Sequence variants of a nanobody designed against SmtB

The target is the HTH-type transcriptional repressor SmtB from Clostridia.

Target sequence: MNQDDLAVKIFKALGHPVRFKIMKFLCNGPKCVCKLNEEFEYSQANLSQHLRILKDAGLVKNEKVGLEVHYRLYNDNVKNIVDNVEKYVLDYVNNIKETGLV

Starting nanobody, numbered sequentially along the chain: EVQLVESGGGLVQPGGSLRLSCAASGFSVRGNLMSWVRQAPGKGLEWIGRIYATGTIEYNPSLKSLVTISRDNSKNTLYLQMNSLRAEDTATYYCATLQFDEDTDELEIYWGQGTTVTVSS

A model of the two together, with the target as the first chain:
């Protein structure tokens, strides 16, 4: 797997509405699986499959904390990726609406 | 559906402080970008700052020393703390968010009705 293939794998992992929302939620700190289930219950997605896809792409990691499993962003560079995407979406909308106000 | 309601405006003395609230409904402030904007009488809109879904906050550099943005996810409310207020801070203060609108099939900016702050001795 070359560098471009790995980058594409990362984008494919992020390129799902449920998985992007999980990433945004984890930007606020580590979450136990129970909290993730509570937040994403109405997404009707297999949460464990989504978390596996994110973990396999190196975007999140899990750890056992007592009897619970917690998920978190892999590192601050991953948070920066999410931040930059959101900033670009804002730039995109501001350009289309011809406003700089949001 | 999507609604933003600002409150906490009023008359304040120069040098005073005020905290504005923006109560959101129809979406969660957690996970969504939100902004504060103001409009002084007879002037255009001026961006104050924003909080991103990630919790990252960005401020207008000219206002950074005077304002603090925060949110309370349990109350679904965005806050703007303003300190050392001056007469030129007299304005209507709005919060705003970006949401998908099914009628236009586009991302749209939703605004509150605003809350008025008057800084006067």
């Amino acid at each position: 797997m070359n560098q471009d293939d790995l980058a594409v794998k990362i984008f494919k992992a992020l390129g799902h509405p449920v998985r992007f929302k999980i990433m945004k939620f984890l930007c606020n700190g580590p979450k136990c699986v129970c909290k993730l289930n509570e937040e994403f219950e109405y997404s009707q997605a297999n949460l464990s499959q989504h978390l596996r896809i994110l973990k396999d792409a190196g975007l999140v990691k899990n750890e056992k904390v007592g009897l619970e499993v917690h998920y978190r962003l892999y590192n601050d560079n991953v948070k920066n990726i999410v931040d930059n995407v959101e900033k670009y979406v804002l730039d995109y909308v501001n350009n289309i609406k011809e406003t700089g106000l949001v | 559906e999507v609604q933003l309601v600002e409150s906490g405006g009023g008359l304040v003395q120069p040098g005073g402080s005020l905290r504005l609230s923006c109560a959101a409904s129809g979406f969660s402030v957690r996970g969504n970008l939100m902004s504060w904007v103001r409009q002084a009488p007879g002037k255009g809109l001026e961006w104050i700052g924003r909080i991103y879904a990630t919790g990252t906050i960005e401020y207008n550099p000219s206002l950074k020393s005077l304002v603090t943005i925060s949110r309370d996810n349990s109350k679904n409310t965005l806050y703007l703390q303003m300190n050392s207020l001056r007469a030129e801070d007299t304005a209507t203060y709005y919060c705003a968010t970006l949401q998908f609108d099914e009628d236009t099939d586009e991302l749209e900016i939703y605004w509150g009705q605003g809350t008025t702050v008057t800084v006067s001795s």

All structures and binding outcomes are predictions, computed from models rather than measured.

Mutant 1. The mutation is S to F at binder position 35, in CDR1, where serine touches target V102 and hydrogen-bonds to its backbone. Against the starting design, the mutant likely ties on binding and is not kept. F35 rests against target L90 and L101, while the hydrogen bonds from binder positions 35 and 50 to target V102 disappear. New hydrophobic contact may roughly offset the lost polar bonds.

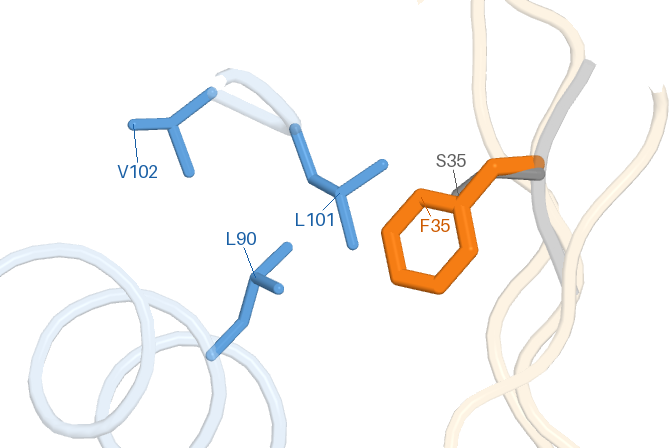
S to F at position 35 is shown with target L90, L101 and V102, with the old side chain gray, the new one orange and target residues blue. These views use one predicted model apiece and draw its polar contacts as dashes; the text goes by what most predictions agree on, which may be fewer bonds.

Mutant 2. The mutation is T to S at position 54, in CDR2. Threonine touches target C27, V82 and D83 and hydrogen-bonds to D83. Set against the starting design, this variant is predicted to be a stronger binder and is carried forward. S54 keeps the hydrogen bond and lies against target C27 and K79. Losing a methyl group while retaining the hydroxyl may ease the fit in a tight site.

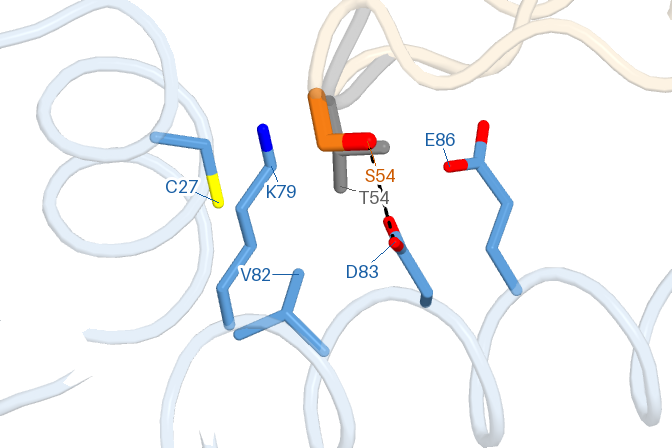
T to S at position 54 is shown with target C27, K79, V82, D83 and E86.

Mutant 3. The mutation is R to P at position 50, in CDR2, where arginine lies against target L90 and hydrogen-bonds to the backbone of target V102. In this model, proline appears to leave binding no better or worse than in the best design so far, and R50 stays. P50 still touches target L90 but loses the hydrogen bond. New contacts, including binder W47 with target V102 and binder I109 with target L101, may compensate.

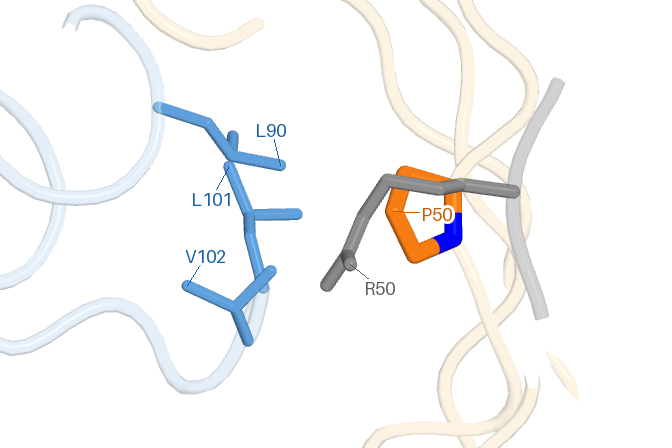
R to P at position 50 is shown with target L90, L101 and V102.

Mutant 4. The mutation R to M at position 50 replaces the same arginine, which engages target L90 and V102. As a variant of the best design so far, it is expected to be a weaker binder and is dropped. The model yields no reliable bound arrangement, so contacts cannot explain the result.

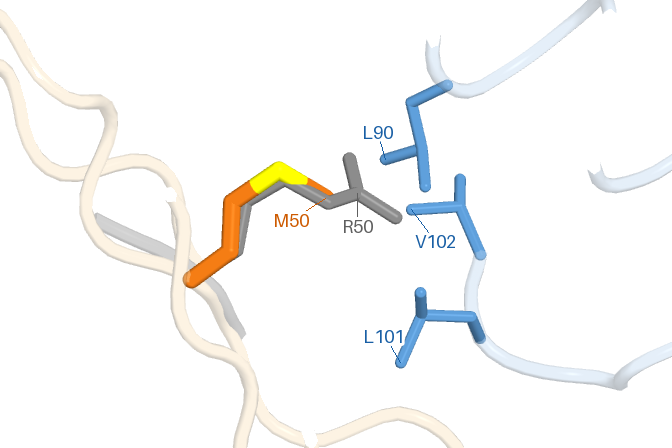
R to M at position 50 is shown with target L90, L101 and V102.

Mutant 5. The mutations are L to K at position 33, in CDR1, and T to Q at position 56, in CDR2. L33 touches target E86 and L90, and T56 hydrogen-bonds to target D83. Against the best design so far, the pair likely loses heavily on binding, and neither is kept. The complex is too uncertain to assign new contacts. A charge beside target L90 or a disrupted bond to target D83 could be costly, but the effects cannot be separated.

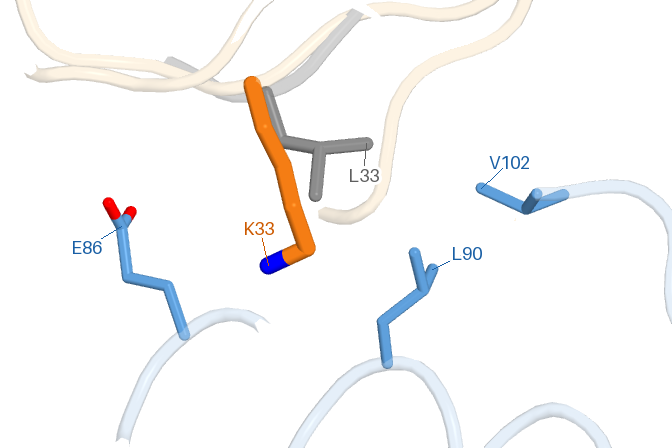
L to K at position 33 is shown with target E86, L90 and V102.

Mutant 6. The mutation is L to V at position 107, in CDR3, where leucine rests on target V93. Set against the best design so far, the variant is a stronger predicted binder and is carried forward. V107 keeps that contact, and binder L98 now reaches target L90. The shorter hydrophobic side chain may let the loop settle better against the target helix.

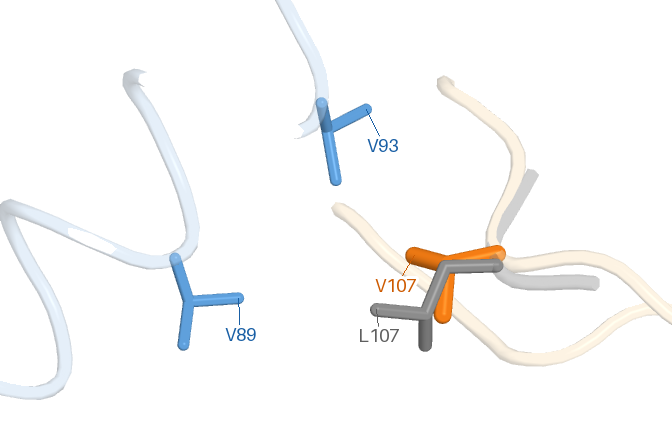
L to V at position 107 is shown with target V89 and V93.

Mutant 7. The mutations are R to M at position 30 and G to L at position 31, both in CDR1. R30 touches target F25 and forms a salt bridge with target E39, while the G31 backbone hydrogen-bonds to target K24. In this model, the pair appears to make binding far better than in the best design so far, and both are carried forward. M30 gives up the salt bridge and meets target N28. L31 keeps the backbone bond and nestles against target K21, K24 and F25. Elsewhere, binder Y52 reaches target L90, and the binder A53 backbone bonds to target N28. Leucine plausibly covers a nonpolar patch formed by the aromatic ring and the lysine carbon chains, although neither mutation is tested alone.

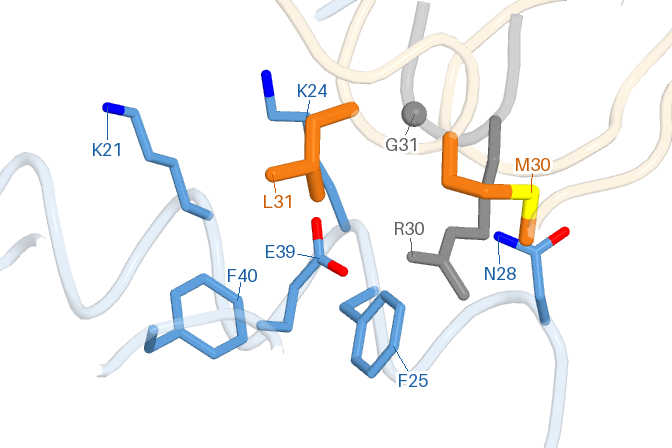
R to M at position 30 and G to L at position 31 are shown with target K21, K24, F25, N28, E39 and F40.

Mutant 8. The mutation is L to K at position 31, where leucine covers target K21, K24 and F25. As a variant of the best design so far, it is computed to be a weaker binder, and L31 stays. K31 retains the backbone bond to target K24 and forms a salt bridge with target E39, but loses the packing. This suggests that nonpolar coverage is worth more here than a charge pair.

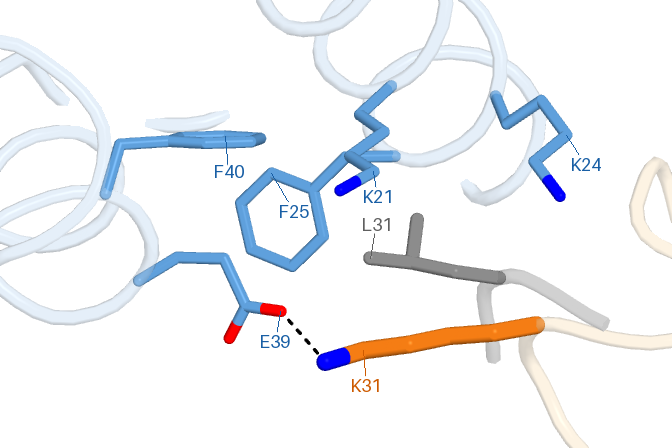
L to K at position 31 is shown with target K21, K24, F25, E39 and F40.

Mutant 9. The mutation is S to L at position 54. Serine touches target C27 and D83, hydrogen-bonds to D83, and bonds through its backbone to target E86. Against the best design so far, leucine likely loses on binding by a wide margin and is dropped. L54 contacts target C27, K79 and D83 without hydrogen bonding, and binder T56 also loses its bond to target D83. A bulky nonpolar group probably deprives this aspartate of its polar partners.

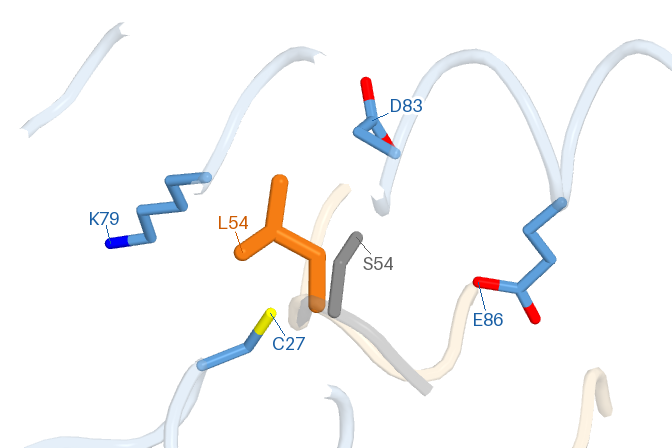
S to L at position 54 is shown with target C27, K79, D83 and E86.

Mutant 10. The mutation is A to E at position 53, in CDR2. Alanine touches target K24, and its backbone hydrogen-bonds to target N28 and E86. Set against the best design so far, the variant is predicted to be a much weaker binder, and A53 stays. E53 forms a salt bridge with target K24 but sits close to the negative charge of target E86, which loses its bonds to the binder backbone at positions 53 and 54. Repulsion and lost hydrogen bonding probably outweigh the salt bridge.

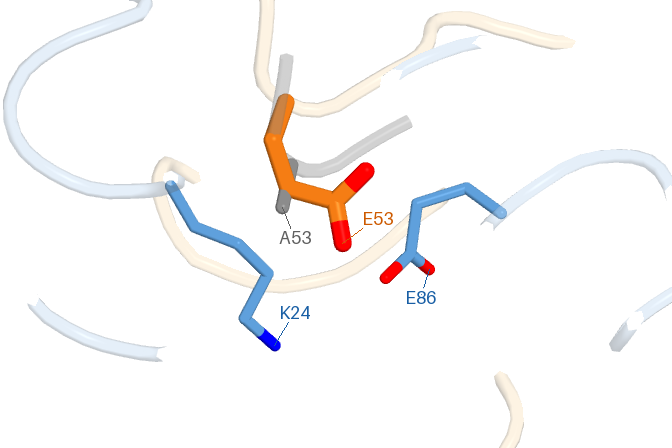
A to E at position 53 is shown with target K24 and E86.

Mutant 11. The mutation is L to R at position 33, where leucine lies against target L90. In this model, arginine appears to leave binding far worse than in the best design so far, and it is not kept. R33 still touches target L90 and engages target E86 with a salt bridge and a hydrogen bond to its backbone. However, binder A53 loses its backbone bond to target E86. The long, charged side chain may be costly to bury and may unsettle the neighboring CDR2 contacts.

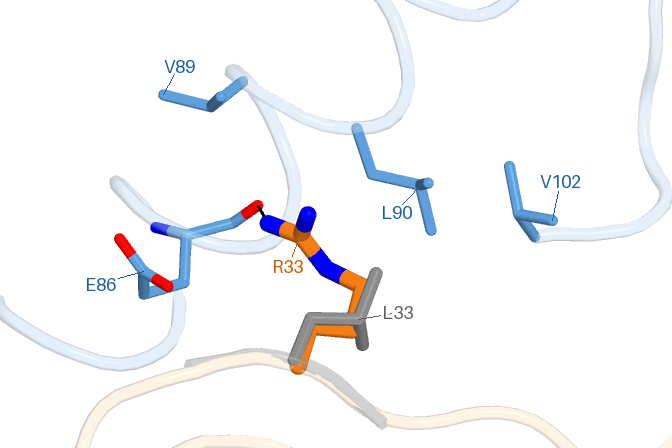
L to R at position 33 is shown with target E86, V89, L90 and V102.

Mutant 12. The mutation is R to Q at position 50, where arginine still touches target L90 and bonds to the backbone of target V102. As a variant of the best design so far, it is expected to bind more weakly and is dropped. Q50 only grazes target L90, L101 and V102, and binder S35 and L98 lose their packing against target V102. Glutamine seems to leave the target's C-terminal tail less well held, without enough compensation elsewhere.

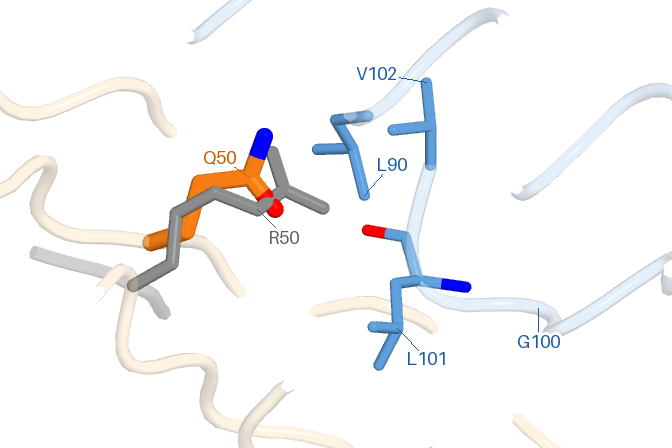
R to Q at position 50 is shown with target L90, G100, L101 and V102.

Mutant 13. The mutations are Y to L at position 52 and S to L at position 54, both in CDR2. Y52 lies across target E86, K87 and L90, while S54 touches target C27 and hydrogen-bonds to target D83 and E86. Against the best design so far, the pair likely loses heavily on binding, and neither is kept. L52 touches the same residues as tyrosine, whereas L54 meets target C27 and D83 without hydrogen bonds. Mutant 9 suggests that L54 alone could account for a large loss, so the effect of L52 is unresolved.

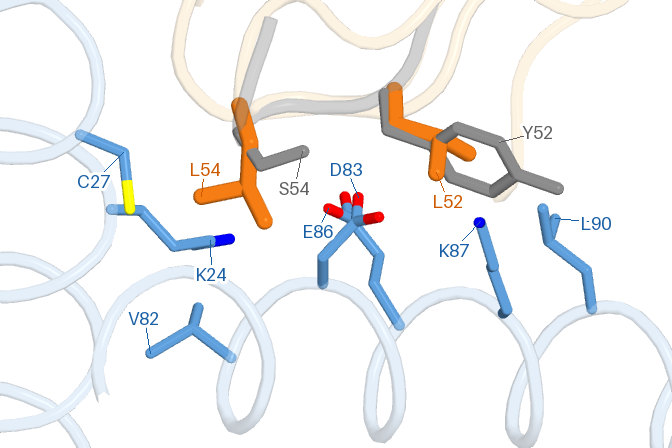
Y to L at position 52 and S to L at position 54 are shown with target K24, C27, V82, D83, E86, K87 and L90.

Mutant 14. The mutation is V to D at position 107, where valine touches target V93 and its backbone hydrogen-bonds to target K97. Set against the best design so far, the variant is a weaker predicted binder, and V107 stays. D107 makes the same contacts, so they do not explain the loss. One possibility is the cost of stripping water from a carboxylate beside nonpolar target V93.

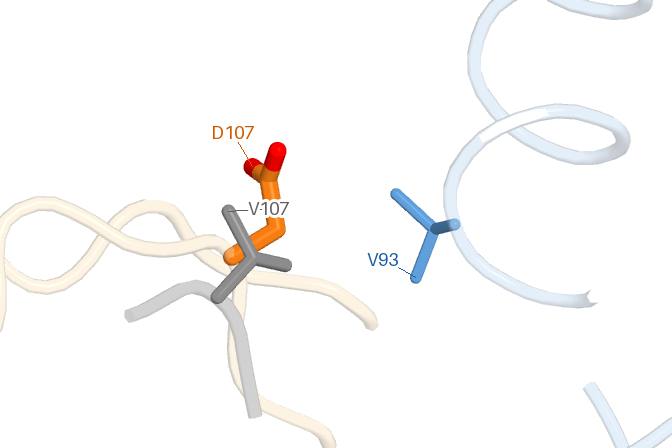
V to D at position 107 is shown with target V93.

Mutant 15. The mutation R to Y at position 50 replaces the arginine spanning target L90 and the backbone of target V102. In this model, tyrosine appears to leave binding worse than in the best design so far, and it is dropped. Y50 touches both residues but lacks the hydrogen bond, and binder S54 and T56 lose packing against target D83. Proline also lacks that bond yet ties in an earlier background, so a poorer fit around the ring may contribute.

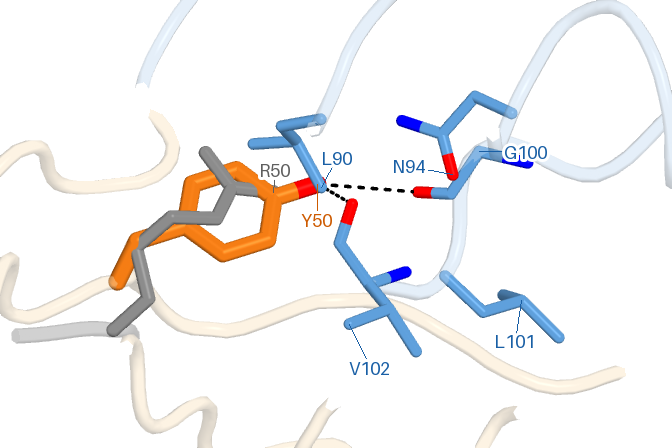
R to Y at position 50 is shown with target L90, N94, G100, L101 and V102.

Mutant 16. The mutation is Y to R at position 52, where tyrosine covers target E86, K87 and L90. As a variant of the best design so far, it is computed to be a weaker binder, and Y52 stays. R52 keeps those contacts and adds a salt bridge with target D83, while binder T56 loses its packing against that aspartate. A neutral ring may suit this helix face better than a flexible positive side chain next to target K87.

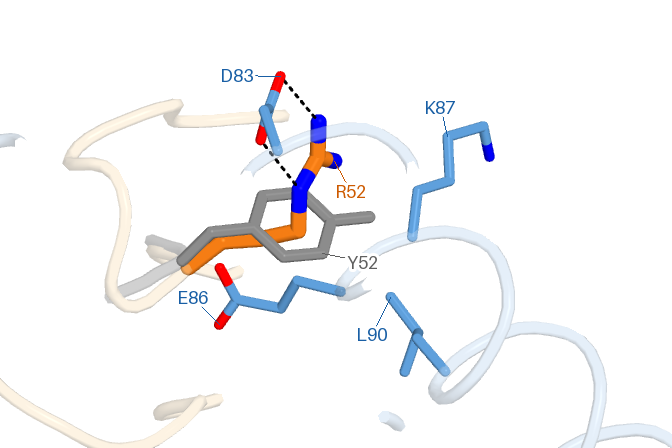
Y to R at position 52 is shown with target D83, E86, K87 and L90.

The best design overall is mutant 7, which carries R to M at position 30, G to L at position 31, T to S at position 54 and L to V at position 107. It is predicted to bind far better than the starting design, and its interface is modeled with confidence.

Final sequence: EVQLVESGGGLVQPGGSLRLSCAASGFSVMLNLMSWVRQAPGKGLEWIGRIYASGTIEYNPSLKSLVTISRDNSKNTLYLQMNSLRAEDTATYYCATLQFDEDTDEVEIYWGQGTTVTVSS

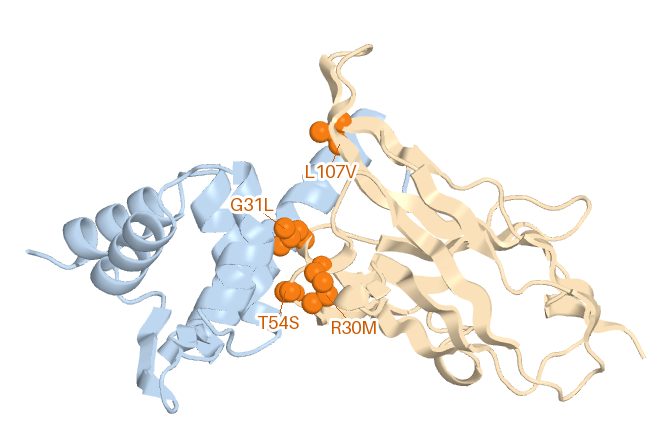
The final complex is shown with the target pale blue, the binder pale orange and the side chains that differ from the start as orange spheres.

For this target, the predictions favor nonpolar side chains in CDR1: leucine at position 31 against target K21, K24 and F25, and leucine at position 33 against target L90. M30 accompanies L31, but its own contribution is unknown. In CDR2 they favor alanine at position 53 and a small hydroxyl-bearing residue at position 54, which with T56 supply hydrogen bonds to target N28, D83 and E86. Tyrosine is preferred to arginine at position 52. At position 50, arginine links target L90 to the tail at target V102, and of the replacements tried only proline matches it.

In CDR3 the predictions favor a compact hydrophobic residue at position 107 against target V93, flanked by binder E106 and E108, which form salt bridges with target K97 but are not varied. Binder S35, L45, L98 and I109 hold the target's tail in the model, and position 35 also tolerates phenylalanine. The predictions disfavor leucine at position 54, methionine, glutamine or tyrosine at position 50, and the charged residues tried at positions 31, 33, 52, 53 and 107, even where they form a new salt bridge.